# Design review: a minibinder against a cyanobacterial peptidase S1

The target is a peptidase S1 from Cyanophyceae, and the sequence used may represent a single domain of it.

Target sequence: MRKFAARSLITLAAMTTAMLAASISVRSQTKPNTMPSATPNTTTSVEISRPEKPAIPSSKKASFVKMFEDIAISPKFTPKEIELRGISGGGVETQKKSGRKVTETGDCIGFVDAEPDHKITLTKPFRSLKMQVKSSGDTILLVRGPGGSWCSDDVSDRNPEIGGDWLAGTYEVWVGSYEENTSFPYLLQLTE

Starting minibinder, 63 residues: QERGFTDSEKAMLEYLKRLIRDYGGEEYEREYKELLESSRERARERARERRRDRKTGKGKKRQ

Predicted starting complex, target first:
Amino acid sequence: MRKFAARSLITLAAMTTAMLAASISVRSQTKPNTMPSATPNTTTSVEISRPEKPAIPSSKKASFVKMFEDIAISPKFTPKEIELRGISGGGVETQKKSGRKVTETGDCIGFVDAEPDHKITLTKPFRSLKMQVKSSGDTILLVRGPGGSWCSDDVSDRNPEIGGDWLAGTYEVWVGSYEENTSFPYLLQLTE
Amino acid sequence: QERGFTDSEKAMLEYLKRLIRDYGGEEYEREYKELLESSRERARERARERRRDRKTGKGKKRQ
Repeated sequence: MRKFAARSLITLAAMTTAMLAASISVRSQTKPNTMPSATPNTTTSVEISRPEKPAIPSSKKASFVKMFEDIAISPKFTPKEIELRGISGGGVETQKKSGRKVTETGDCIGFVDAEPDHKITLTKPFRSLKMQVKSSGDTILLVRGPGGSWCSDDVSDRNPEIGGDWLAGTYEVWVGSYEENTSFPYLLQLTE
Repeated sequence: QERGFTDSEKAMLEYLKRLIRDYGGEEYEREYKELLESSRERARERARERRRDRKTGKGKKRQ
């Protein structure tokens, strides 16, 4: 993918060309339609506008110094919204890591790293906890731990999220990308 | 080098290098340096964990 040359778009993400060919990938989904591979759309806009300088999502300060952080939390944690940062993607199909094609929270599609992006230890059961991924690109969320594995994607234009009741224990969390060979910065938000 | 980095770390570093090349900017350079340093730290940590797992035999038996 280089080539992208990349760009995209949505790539985008911030990507402009990240893709380009990036990219980025509007691709997709294909249910398999190659969507416009031409995505980068050599069409018209390509050369003309180098898009505006892409912004990198940032959280408050020192947290961007640490990506892929592991944490331990208990119910009623503060701050009320915890944000963990990372970069999506990887070379392993999500369903191979989860062991499932479909879970109660969604399908295990896309691609993740071989190692988890975060290990989140819940020191006690949570009656309500939501993990949600925010990113400019198409991402997926895989959680594996006590009780099984669960996936969520953003097929419906909502950010991936998994919420509900959680047993205590350590959960391995991956944030993947829908398209192979694409990666996007993300924030993983934890709220009760 | 990038030995021991994850695929996503490598991809993002490459992406940030392209942003620096195409747009410049101290913001992208800062993000690149930070990701590079944190990726090195995490790679070392993974290597230590693998050595510990070998000593305890924990990482061996997968079906």

The site consists mostly of target loops, including Lys53 to Ile56, Ala62 to Phe68, Ser88 to Gly91 and the one bearing Asp113, together with the strand residues Ile87 and Pro185. The binder meets it with two helices.

All structures here, and all gains, losses and neutral effects, are computed estimates rather than measurements. Each step alters the working design, meaning the best binder so far, and is judged against it.

## Helix 2, the loops and the end of helix 1

Step 1 is Gly25→Trp/Arg42→Phe. The binder's loop residue Gly25 grazes target Lys53, while Arg42 in helix 2 rests against target Phe68. The predicted interaction suffers badly, and the starting design stays. The variant cannot be placed reliably on the target. The loop may need glycine's flexibility, but either substitution could be responsible.

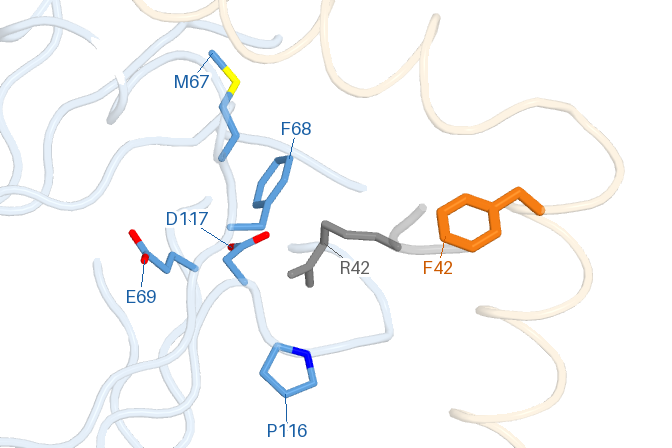
Arg42→Phe is overlaid on the earlier pose, with the old side chain gray, the new one orange, and target residues including Met67 and Phe68 blue. Here and below, any dashes link polar atoms that lie close in one sampled model; the description keeps to bonds found in a majority of the models.

Step 2, Glu2→Tyr/Arg3→Lys, changes two residues of the binder's N-terminal loop that have no lasting contact with the target. The prediction is an improvement, and the pair enters the working design. Neither new side chain engages the target either. The binder shifts position, but the contacts do not explain the gain.

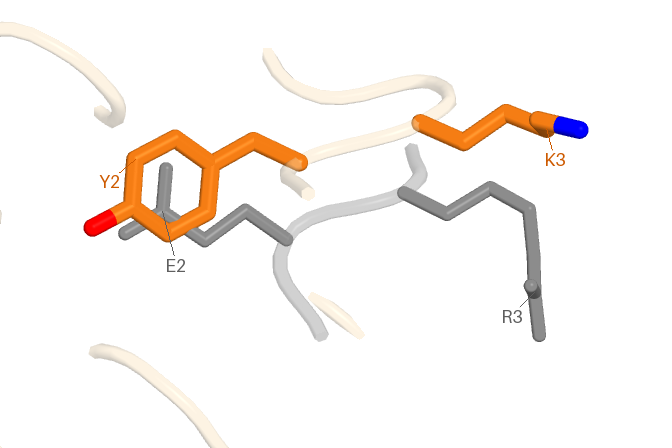
Glu2→Tyr/Arg3→Lys is shown with no target residue near enough to draw.

Step 3, Asp22→His, replaces a helix 1 residue that makes no consistent contact. Computed binding worsens, so Asp22 stays. His22 just brushes target Arg50, and the pose moves. Removing a negative charge near that arginine may be the cost.

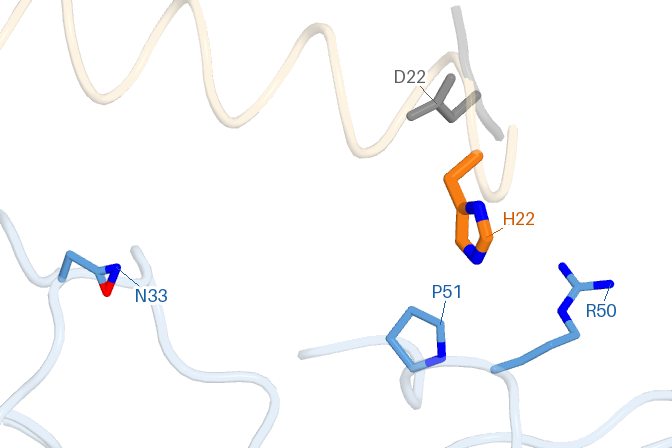
Asp22→His is shown with target Asn33, Arg50 and Pro51.

## The hydrophobic patch and the glycine loop

Step 4 is Leu35→Tyr, in helix 2, where the leucine lies against target Met67. The modelled interaction suffers severely, and leucine is kept. No dependable pose emerges, perhaps because the larger, hydroxyl-bearing ring does not fit this nonpolar spot.

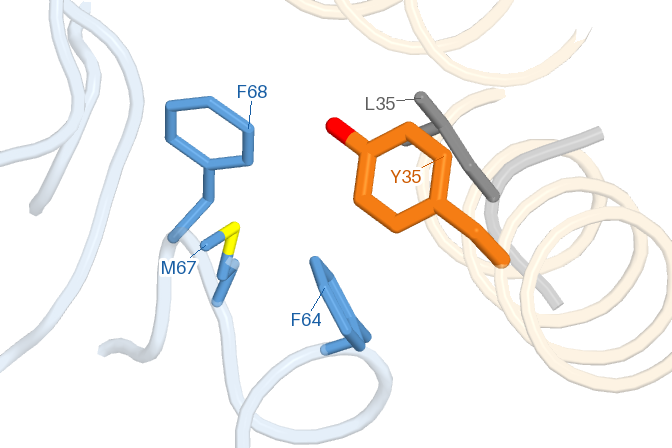
Leu35→Tyr appears beside target Phe64, Met67 and Phe68.

Step 5 is Asp7→Arg, in helix 1. Asp7 sits against target Gly90, hydrogen-bonds to the backbone of Gly91 and uses its own backbone to bond to target Asp113, despite their like charges. A large impairment is predicted, and Asp7 remains. The arginine variant has no well-defined placement. Although a positive charge would complement Asp113, the short aspartate's fit against the glycine loop seems to matter more.

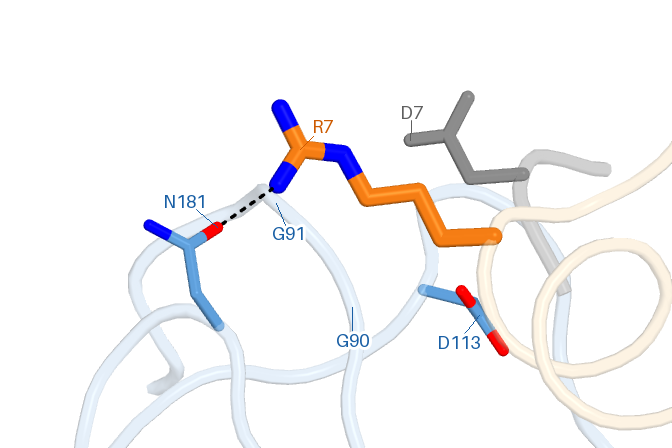
Asp7→Arg is drawn with target Gly90, Gly91, Asp113 and Asn181.

Step 6, Arg42→Leu, replaces a residue that now hydrogen-bonds to the backbone of target Met67 and touches Phe68. Predicted binding improves, and Leu42 joins the working design. The leucine lies against both Met67 and Phe68, plausibly a better match than a charged group for these greasy side chains.

The pose also shifts. Binder Ser8 reaches target Gly89, and binder Met12 reaches Ser183 and Phe184. In exchange, binder Thr6 leaves Asp113 and Ser8 loses its hydrogen bond to the Ile87 backbone, so the effect may not be purely local.

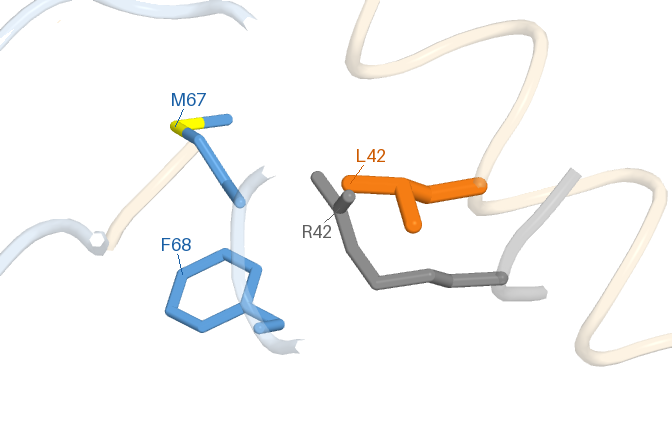
Arg42→Leu is shown beside target Met67 and Phe68.

Step 7 is Glu34→Gln/Leu42→Phe, both in helix 2. Glu34 touches target Phe64 and Val65, and Leu42 touches Met67 and Phe68. The computed interaction suffers, and neither substitution is kept. Both new residues retain those partners, but binder Glu9 loses target Phe68 and binder Leu35 loses Met67. The bulkier phenylalanine may disturb nearby packing, though its effect cannot be separated from the glutamine's.

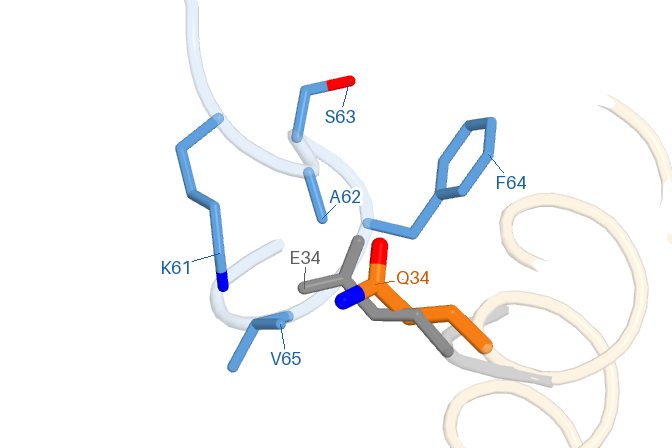
Glu34→Gln appears with target Lys61 through Val65.

Step 8 repeats Leu35→Tyr, with the leucine now nestled among target Phe64, Met67 and Ile87. The expected result is again a large impairment, so Leu35 stays. The variant once more lacks a trustworthy pose, suggesting that the rearranged interface accommodates tyrosine no better.

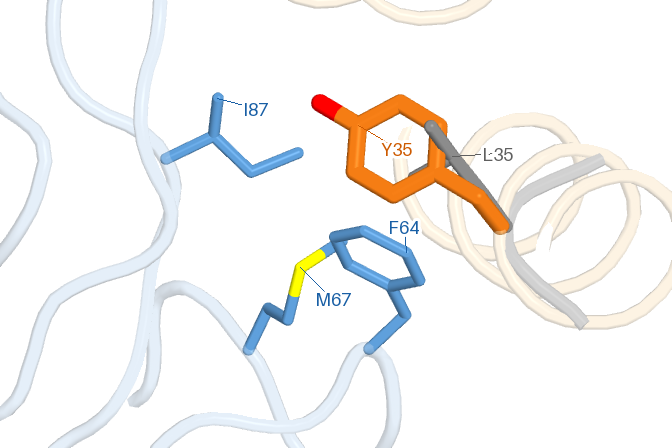
Leu35→Tyr is overlaid on the earlier pose beside target Phe64, Met67 and Ile87.

## The C-terminal tail and the start of helix 1

Step 9, Lys60→Val, alters a tail residue whose positive charge lies near target Lys119. Modelled binding holds about level, and the working design is unchanged. Val60 has no persistent partner, so any repulsion removed was probably minor.

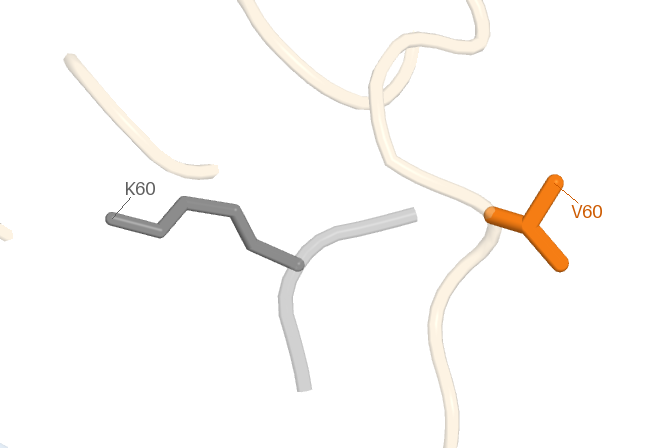
Lys60→Val is shown with the old binder overlaid on the new pose and no target residue in drawing range.

Step 10 is Asp7→Leu/Arg62→Asn. Asp7 still engages target Gly90, Gly91 and Asp113, while Arg62 in the tail only skims target Glu115. The predicted interaction suffers heavily, and the pair is dropped. No reliable complex is obtained. Leucine's inability to form side-chain hydrogen bonds makes position 7 the likelier cause, although this step does not isolate it.

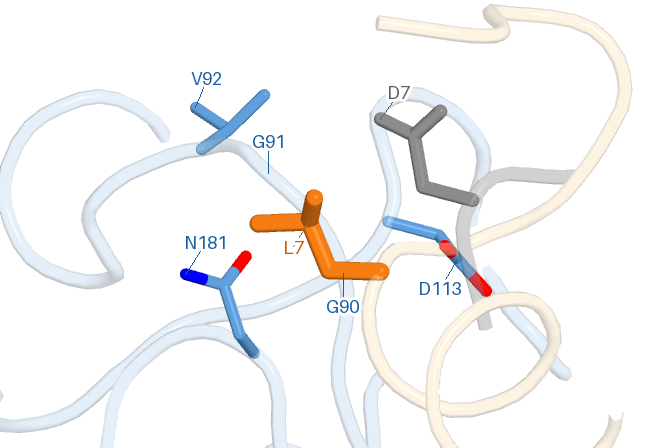
Asp7→Leu is overlaid on the earlier pose near target Gly90, Gly91 and Asp113.

## The helix 2 face along target Phe64

Step 11, Glu31→Asp, shortens a side chain that touches target Ile56 and Phe64. An improvement is predicted, and Asp31 is carried forward. It keeps only the Phe64 contact, while the backbone of binder Met12 gains a hydrogen bond to target Ser183. With the charge unchanged, the shorter side chain may let the helices settle more favorably.

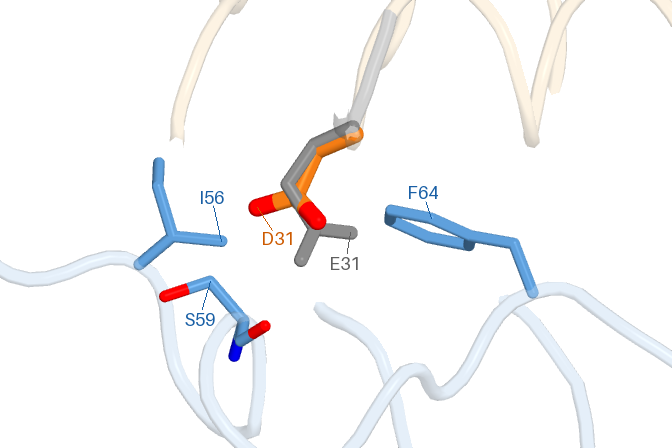
Glu31→Asp is drawn with target Ile56, Ser59 and Phe64.

Step 12, Leu35→Gln, puts an amide where leucine meets target Phe64, Met67 and Ile87. Computed binding worsens sharply, and leucine is retained. The variant's placement is uncertain. Glutamine is close to leucine in size, so alongside the tyrosine results this suggests that the position needs nonpolar character as well as fit.

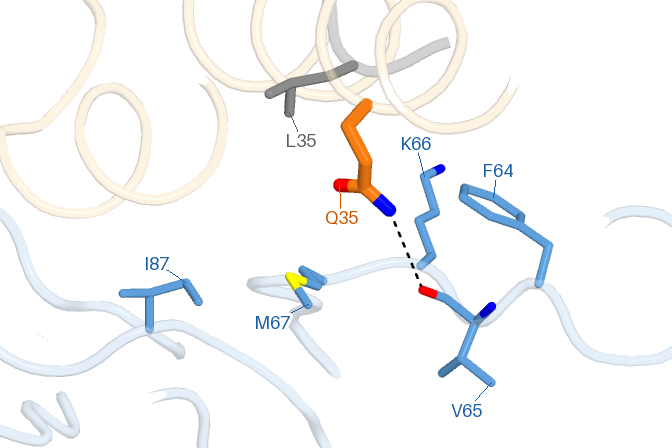
Leu35→Gln appears among target Phe64, Met67 and Ile87.

Step 13 is Glu34→Val. The glutamate lies against target Phe64 and Val65 and now hydrogen-bonds to the Phe64 backbone. The modelled interaction is essentially unaffected, and Glu34 stays. Valine keeps just the packing with Phe64, implying that the other contacts contribute little or that nonpolar surface compensates for them.

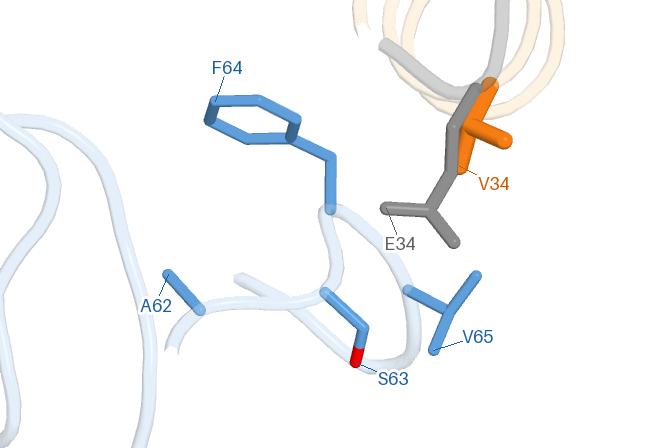
Glu34→Val is shown with target Ala62 through Val65.

## The two ends of the interface and the tail

Step 14 retries Asp7→Arg, with the aspartate now touching both target Gly90 and Gly91 and keeping its hydrogen bonds to Gly91 and Asp113. The prediction is a severe impairment, and Asp7 stays. Again no credible pose results. Every variant lacking this aspartate fares alike, consistent with a need for a short hydrogen-bond acceptor here.

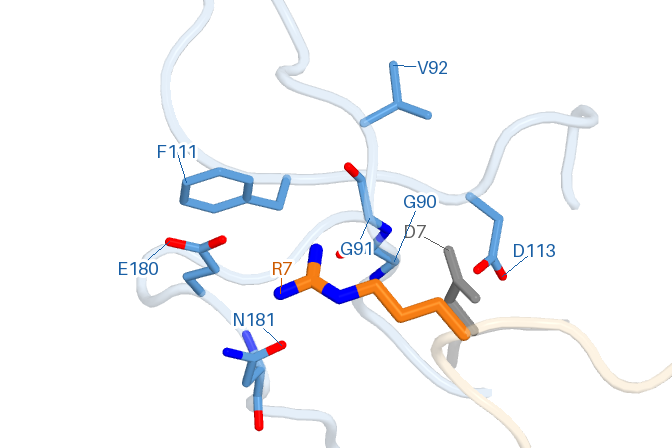
Asp7→Arg is overlaid on the earlier pose near target Gly90, Gly91, Asp113 and Glu180.

Step 15, Arg62→Lys, changes a tail residue that now has no regular partner on the target. Predicted binding holds, and the working design keeps Arg62. Lysine is similarly unengaged, which probably explains the indifference.

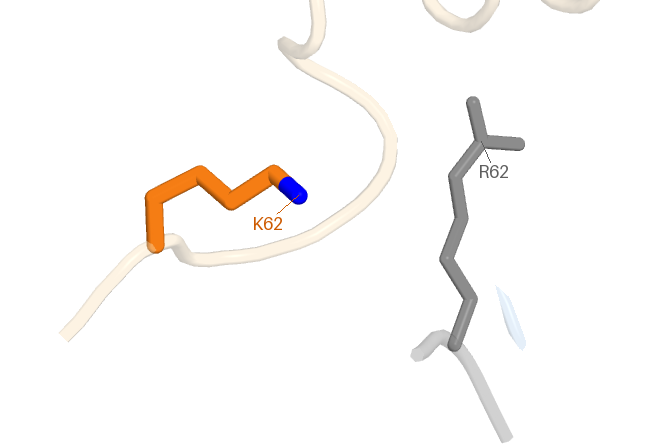
Arg62→Lys is shown with the old binder overlaid on the new pose and no target residue close enough to include.

Step 16 is Tyr23→Leu/Asp31→Glu. Tyr23 in helix 1 leans on target Lys53 and Pro54, and Asp31 on Phe64. The computed interaction suffers greatly, and neither substitution is adopted. Leu23 loses the tyrosine's contacts, Glu31 still touches Phe64, and binder Leu42 regains contact with target Met67. Reversing step 11 probably accounts for part of the loss, and its size suggests that the aromatic ring's reach matters too.

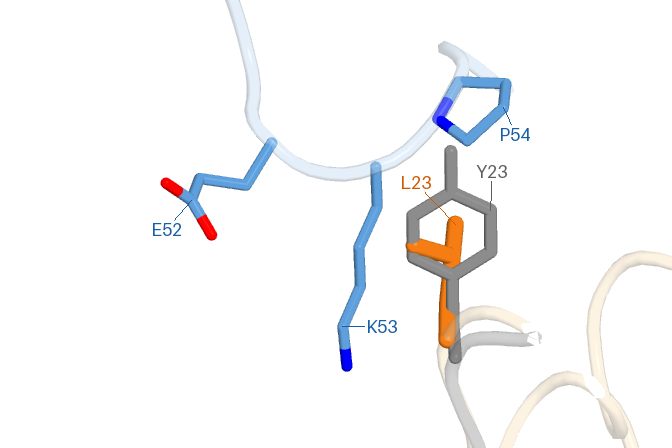
Tyr23→Leu appears with target Glu52, Lys53 and Pro54.

## The whole interface

The best design is the one from step 11. It carries Glu2→Tyr/Arg3→Lys/Glu31→Asp/Arg42→Leu and is predicted to bind far better than the start, with a confidently modelled interface.

Final sequence: QYKGFTDSEKAMLEYLKRLIRDYGGEEYERDYKELLESSRELARERARERRRDRKTGKGKKRQ

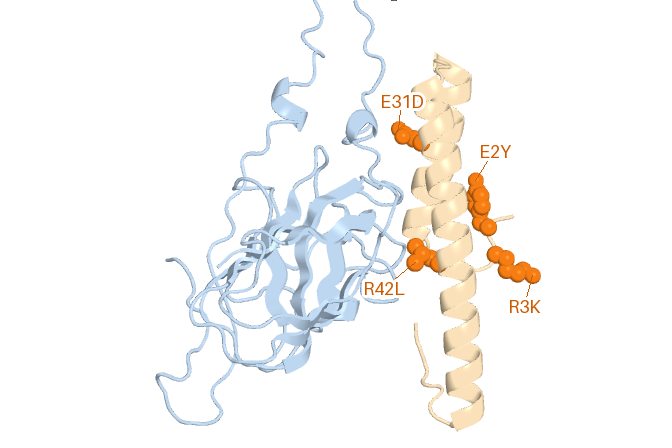
The final complex shows the target in pale blue and the binder in pale orange, with side chains that differ from the start as orange spheres.

On helix 1, the predictions favor short polar residues facing the target's glycine loop and Asp113, namely Asp7 and its neighbor Ser8. Further along, binder Met12 spreads over target Phe64, Ile87 and Ser183 to Pro185, while Leu16 and Leu19 meet Ile56. Binder Tyr23 and, on helix 2, Tyr28 engage target Lys53 and Pro54. Of these positions only 7 and 23 are varied, so the case for the others rests on modelled contacts.

Along the rest of helix 2, the predictions favor aspartate over glutamate at 31, and leucines at 35 and 42 against the target's hydrophobic patch of Phe64, Met67, Phe68 and Ile87. Position 34 tolerates valine, and the single tail substitutions make little difference. The Tyr2/Lys3 pair is favored without an evident contact to explain it.

The predictions argue against tyrosine or glutamine at 35, histidine at 22 and arginine at 7, however inviting the nearby negative charge looks. Leucine at 7 or 23, tryptophan at 25, glutamine at 34 and phenylalanine at 42 also warrant caution, though each appears only in a paired substitution.